# A nanobody against a bacterial DUF5615 protein

The surface covered by this nanobody is mainly one helix of a bacterial DUF5615 domain-containing protein, together with the loops beside it. It mixes hydrophobic side chains with acidic and other polar ones. All structures and changes in binding described here were computed, and none was measured.

Target sequence: MKLLANENFPLKSIVYLQNGGFDITSIGAEHSSIKDFEVMTIAINEERTILTFDRDYGELIFKHNYKPPKGVIYLRLEKYSADEPGRLIEELVSSNQYIFDGALTVLDERGIRQRKY

Starting nanobody: EVQLVESGGGLVQAGGSLRLSCAASGSISGALGVGWYRQAPGKQRVVVASIFLGDSILYSNSVKGRFTISRDNAKNTVYLQMNSLKPEDTAVYYCWLLGAEQRSYWGQGTQVTVSS

The predicted pose of the binder on its target:
Amino acid sequence: MKLLANENFPLKSIVYLQNGGFDITSIGAEHSSIKDFEVMTIAINEERTILTFDRDYGELIFKHNYKPPKGVIYLRLEKYSADEPGRLIEELVSSNQYIFDGALTVLDERGIRQRKY
Amino acid sequence: EVQLVESGGGLVQAGGSLRLSCAASGSISGALGVGWYRQAPGKQRVVVASIFLGDSILYSNSVKGRFTISRDNAKNTVYLQMNSLKPEDTAVYYCWLLGAEQRSYWGQGTQVTVSS
């Protein structure tokens, strides 16, 4: 599974996922000022699932008609250790219970919800 | 469907310059993004430079200050001016375009070889 983490995704979580064998690219490692629209363009072009803490991705999808084919996973967490997002993503993906393609997947303390686009 | 054809690659000594061109068979003015990736032997294809809708430009850190991306919408052509070339810039350079329909198109690639 090919992943694209936006600039706010914790470095310890990126390393955790890399050590778990995930193909993950970090926007924060390349450029710190990239806009969400530009992240969307990269994800579409590279066929990556977006990992983000940024709520604005829902608006890009449903209001502005961006349809990244590999989907977006939006983590809505208030408190977490730096490796915890990586552990949650690994658990979510390894469960094989969800199809991320064409969906906005919201992960929070209440569970997992998906909205297809 | 859009076809992309790269040209301008070749062999150059370190410190030299090359200018790559990418001719598109259709309009590039409405594209969500256009630009260049490169692939060194045994490596993954990585971004070099991109022009996004609204004319914002992104360079990889390894080429910033040495490479300049530009486009001519009237000619449906994207350019990459490569100055101060280094042996580590040796790669196949691919033009790409993300159409307004959110579909990716790729060129066949052009070889750039930088000798020391």

Residues are numbered sequentially along each chain, without an antibody numbering scheme. Each variant was made from, and compared with, the working design, meaning the best one up to that point.

## 1. G33S

The binder bearing G33S was predicted to stick to the target far worse than the working design. Gly33, in CDR1, only grazed the target's Thr41, and with serine there was no reliable bound model. The site may have little room for a side chain.

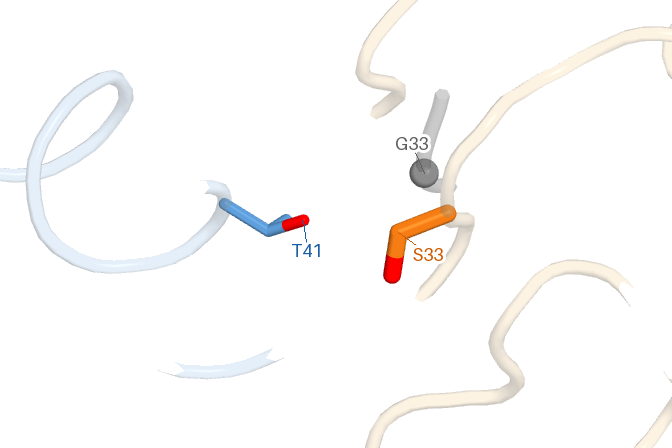
G33S beside target Thr41, with the old residue in gray, the new side chain in orange and the target in blue. Each close-up shows one of several predicted models, with close polar atoms joined by dashes; a bond that most other predictions lack is treated as absent in the text.

## 2. F52D

When F52D was modeled, the complex was greatly destabilized. Phe52, in CDR2, had rested against Glu38, Thr41 and Ile42 of the target helix, whereas the variant could not be placed with confidence. Losing the broad ring probably mattered, and aspartate would also bring a negative charge toward Glu38.

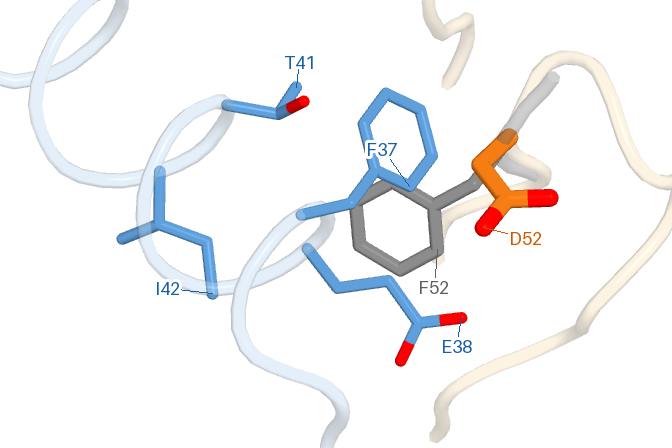
F52D overlaid on the earlier pose, with target Phe37, Glu38, Thr41 and Ile42.

## 3. V34M

The predicted interface with V34M was about as good as the working design's, and valine stayed. Neither side chain at this CDR1 position touched the target consistently. Elsewhere, binder Leu32 and Tyr37 gained packing on target Phe37 and Asn45, while binder Leu58 and Gln102 lost it on His31 and Ile44, changes that may have balanced out.

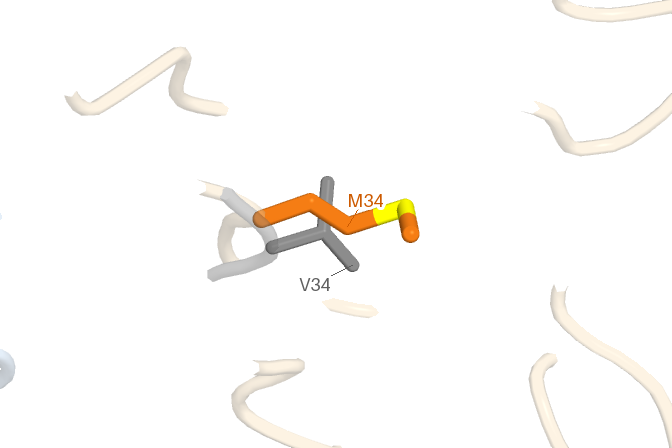
V34M, with no target residue near enough to draw.

## 4. L58R

The binder carrying L58R was expected to hold the target far more weakly. Leu58, in CDR2, had lain against the target's His31, and arginine left the binding mode uncertain. A long, charged side chain may be a poor substitute for compact hydrophobic packing on this loop.

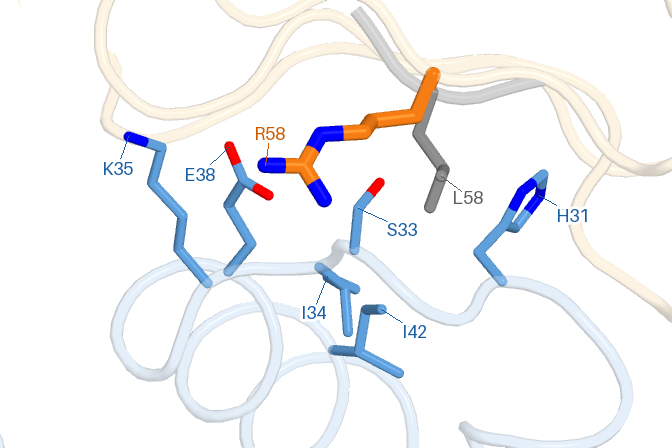
L58R overlaid on the earlier pose, near target His31, Ser33, Ile34 and Lys35.

## 5. F52I

Modeling F52I left the complex much less stable. No dependable pose emerged to replace the binder's phenylalanine contacts with target Glu38, Thr41 and Ile42. Isoleucine is greasy but short and branched, which suggests that hydrophobicity alone was not enough.

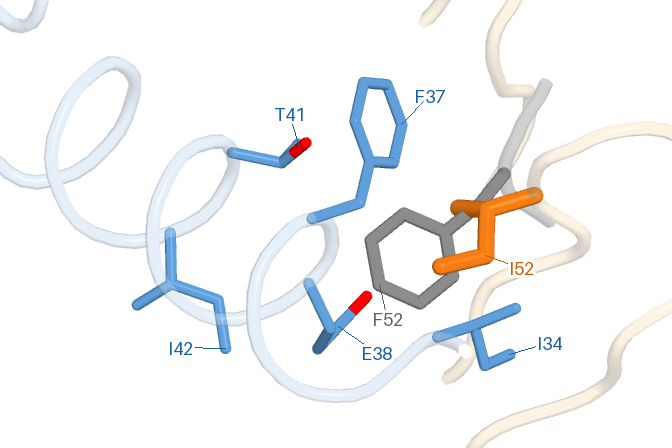
F52I among target Phe37, Glu38, Thr41 and Ile42.

## 6. F52M

With F52M, the computed interface was far poorer than the working design's. Methionine has more reach and flexibility than isoleucine, yet it too gave no trustworthy complex. The flat aromatic ring itself seemed to be what suited this face of the target helix.

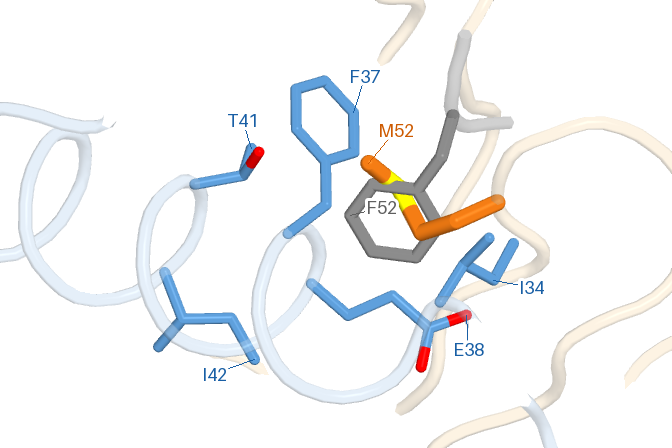
F52M facing target Glu38, Thr41 and Ile42.

## 7. Y59A

The Y59A binder was predicted to attach far less well. Tyr59, in CDR2, only brushed the target's His31, too little to explain why the alanine variant had no convincing pose. The ring may instead support the nanobody's own fold.

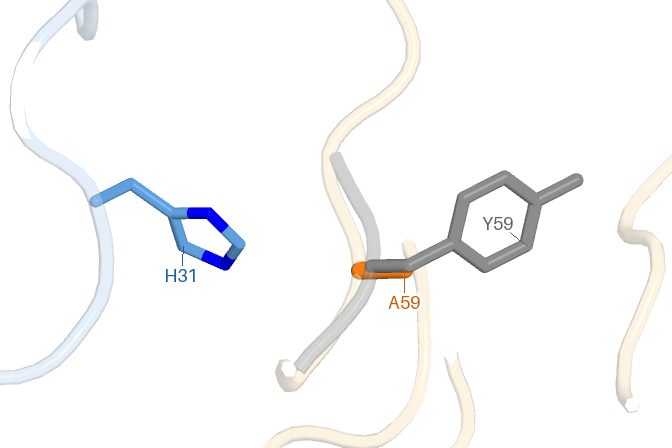
Y59A overlaid on the earlier pose, beside target His31.

## 8. G33M

When G33M was modeled, the complex was severely weakened. The binder's light touch on target Thr41 gave way to an uncertain placement, as with serine. A bulky side chain could crowd the helix or disturb CDR1.

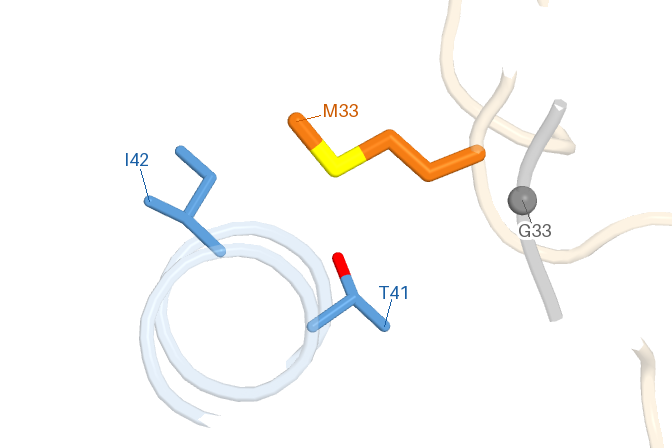
G33M near target Thr41 and Ile42.

## 9. R103N

The predicted interface with R103N was better, and this variant became the working design. Neither arginine nor asparagine at this CDR3 position made lasting contact with the target. The neighboring Gln102 shifted its packing from target Tyr66 to Lys67, and binder Ser56 gained packing on Phe37. The benefit was presumably indirect, perhaps from removing a positive charge in the region of Lys67.

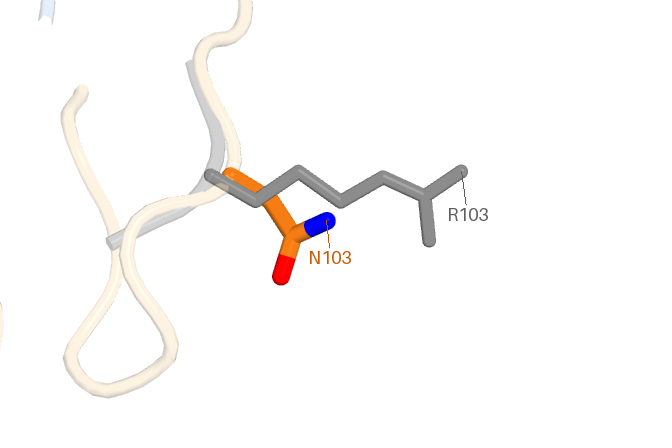
R103N, with no target residue within drawing range.

## 10. L53P

The binder bearing L53P was predicted to stick less well than the working design. Leu53, in CDR2, had skimmed target Phe37 and Tyr66, and proline skimmed only Phe37. Binder Tyr37 also lost a hydrogen bond to Asn45, while binder Phe52 and Gln102 lost packing on Ile42 and Ile44. Proline's constrained backbone may have unsettled the loop and the wider fit.

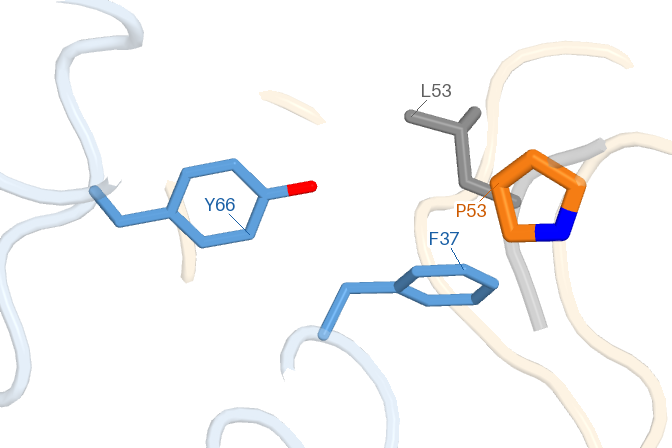
L53P alongside target Phe37 and Tyr66.

## 11. Q102D

Modeling Q102D destabilized the complex sharply. Gln102, in CDR3, had packed against target Ile44 and Lys67 and hydrogen-bonded to the backbone of Asn65 and Lys67. No credible pose was found with aspartate. Being shorter and unable to donate side-chain hydrogen bonds, it probably could not grip that backbone, even with a lysine nearby to attract it.

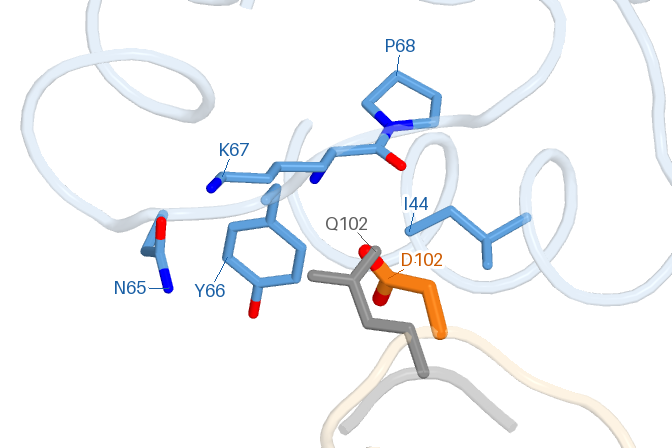
Q102D overlaid on the earlier pose, with target Ile44, Asn65, Tyr66 and Lys67.

## 12. S56G

With S56G, the computed interface was poorer than the working design's. Ser56, in CDR2, had hydrogen-bonded to target Glu38 and touched Phe37, while glycine hardly reached Glu38. Binder Leu58 also lost packing on Ile34, and binder Tyr59 and Asn61 lost backbone hydrogen bonds with His31 and Glu30. A side chain engaging Glu38 likely helped hold this edge in place.

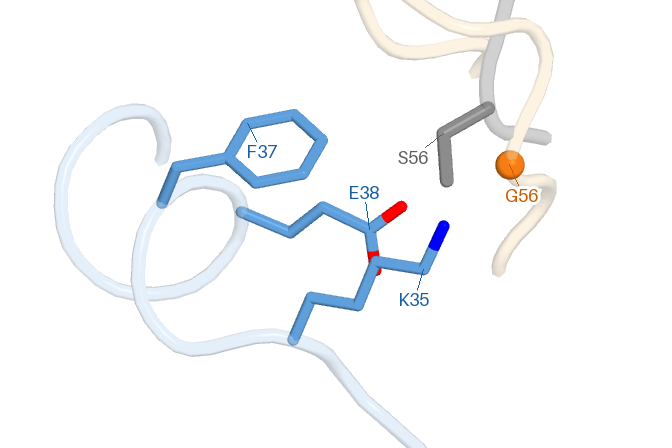
S56G near target Lys35, Phe37 and Glu38.

## 13. G33A

The binder carrying G33A was expected to bind far more weakly. Alanine grazed target Thr41 as glycine had, but binder Phe52 lost contact with Ile42. Since even a methyl group was so costly, the position apparently needed either glycine's tiny size or its backbone freedom.

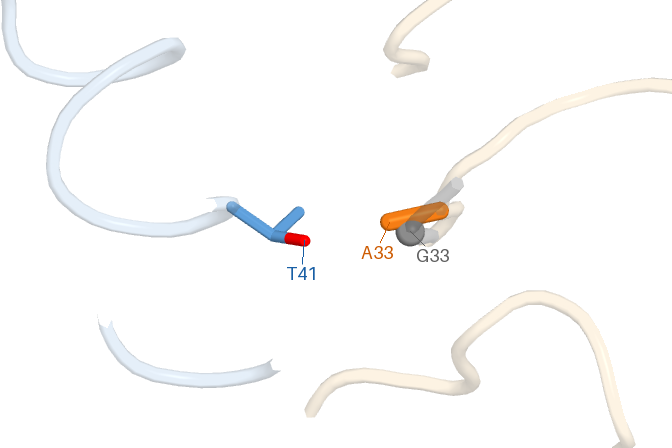
G33A beside target Thr41.

## 14. L98V

When L98V was modeled, the complex was stabilized, and the mutation joined R103N in the working design. Leu98, in CDR3, had packed on target Thr41 and Ile44; valine kept both and added Asn45. Binder Leu53 and Gln102 gained packing on Phe37 and Tyr66, respectively. Binder Tyr37 and Tyr59 lost hydrogen bonds to Asn45 and His31, and Ser56 left Phe37. The shorter side chain may have let the helix sit more snugly, outweighing those losses.

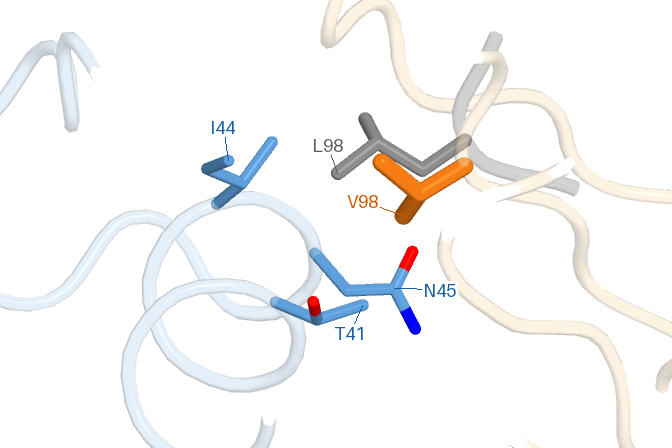
L98V against target Thr41, Ile44 and Asn45.

## 15. S56R

The predicted interface with S56R roughly equaled the working design's, so serine was retained. In place of serine's hydrogen bond to target Glu38, arginine formed a salt bridge with it, packed on it and Lys35, and hydrogen-bonded to the Ser33 backbone. These gains may have been offset by the nearby positive charge of Lys35 and by binder Phe52 losing contact with Phe37.

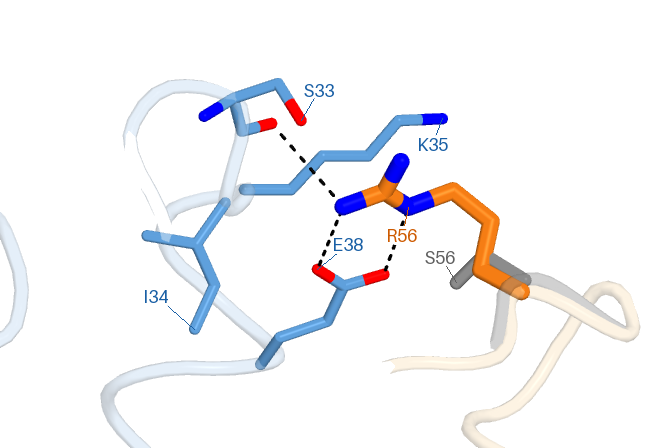
S56R with target Ser33, Ile34, Lys35 and Glu38.

## 16. L32I

The L32I binder was predicted to hold the target less well. Leu32, in CDR1, had leaned on target Tyr66, whereas isoleucine leaned on Thr41. Binder Phe52 and Leu53 both lost contact with target Phe37. Branching closer to the backbone apparently redirected the side chain, costing packing on both aromatic rings.

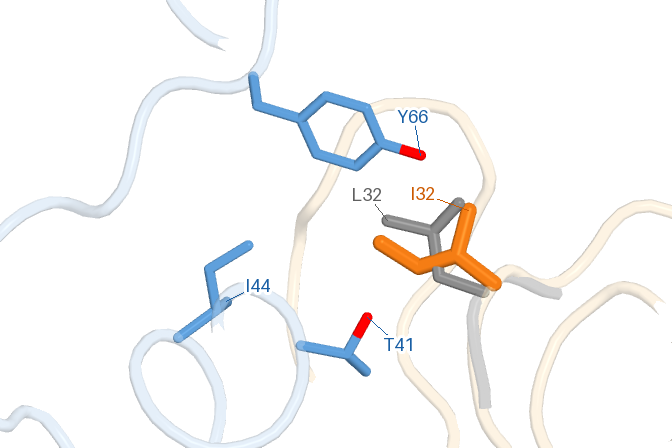
L32I among target Thr41, Ile44 and Tyr66.

## 17. D55G

When D55G was modeled, the complex was essentially unaffected, and the mutation was not kept. Neither residue at this CDR2 position had a persistent target contact, so the aspartate probably contributed little.

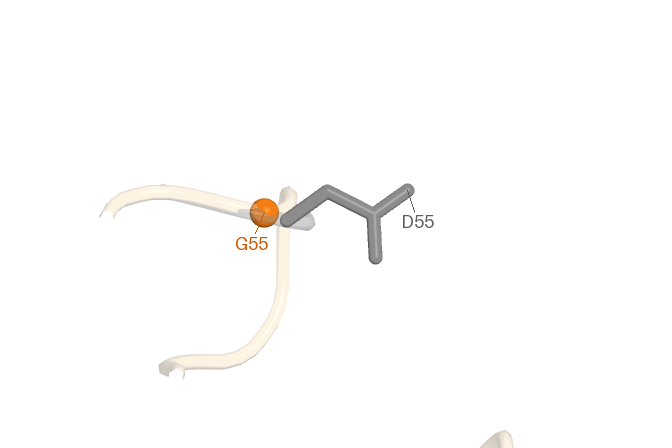
D55G, with no target residue close enough to show.

## The resulting design

The best design overall carried L98V and R103N. It was predicted to bind far better than the starting nanobody, with a confidently modeled interface.

Final sequence: EVQLVESGGGLVQAGGSLRLSCAASGSISGALGVGWYRQAPGKQRVVVASIFLGDSILYSNSVKGRFTISRDNAKNTVYLQMNSLKPEDTAVYYCWLVGAEQNSYWGQGTQVTVSS

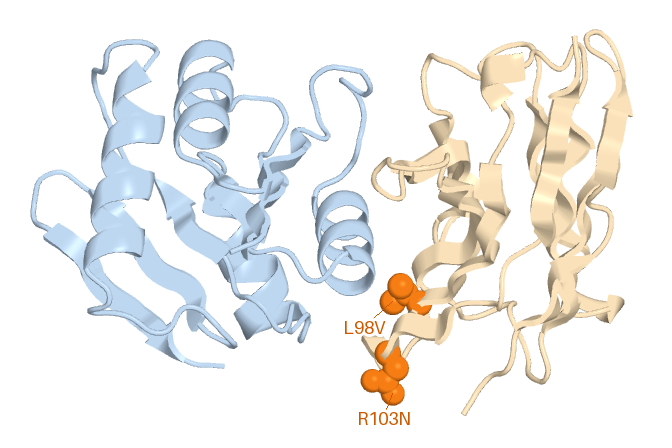
The final complex, with the target in pale blue, the binder in pale orange and the mutated side chains as orange spheres.

## What this target wants

The predictions favored hydrophobic cover along the target helix. The binder's aromatic Phe52 spanned Phe37, Glu38, Thr41 and Ile42, and a compact Val98 fitted against Thr41, Ile44 and Asn45. Around this core, binder leucines 32, 53 and 58 met target Tyr66, Phe37 and the His31–Ile34 loop, respectively.

Polar anchors completed the modeled interface. Binder Gln102 supplied a long, neutral amide for the backbone of target Asn65 and Lys67, and position 56 preferred a hydrogen-bond donor for Glu38, with serine and arginine about equal. Binder Tyr37 hydrogen-bonded to Glu46, while Trp96, Ser104 and Trp106 surrounded Asn45, although none of these four was varied.

The models argued against any side chain at binder position 33, nonaromatic residues at 52, isoleucine at 32, proline at 53, glycine at 56, arginine at 58, alanine at 59 and aspartate at 102. They tolerated the mutations tried at 34 and 55, and favored asparagine over arginine at 103.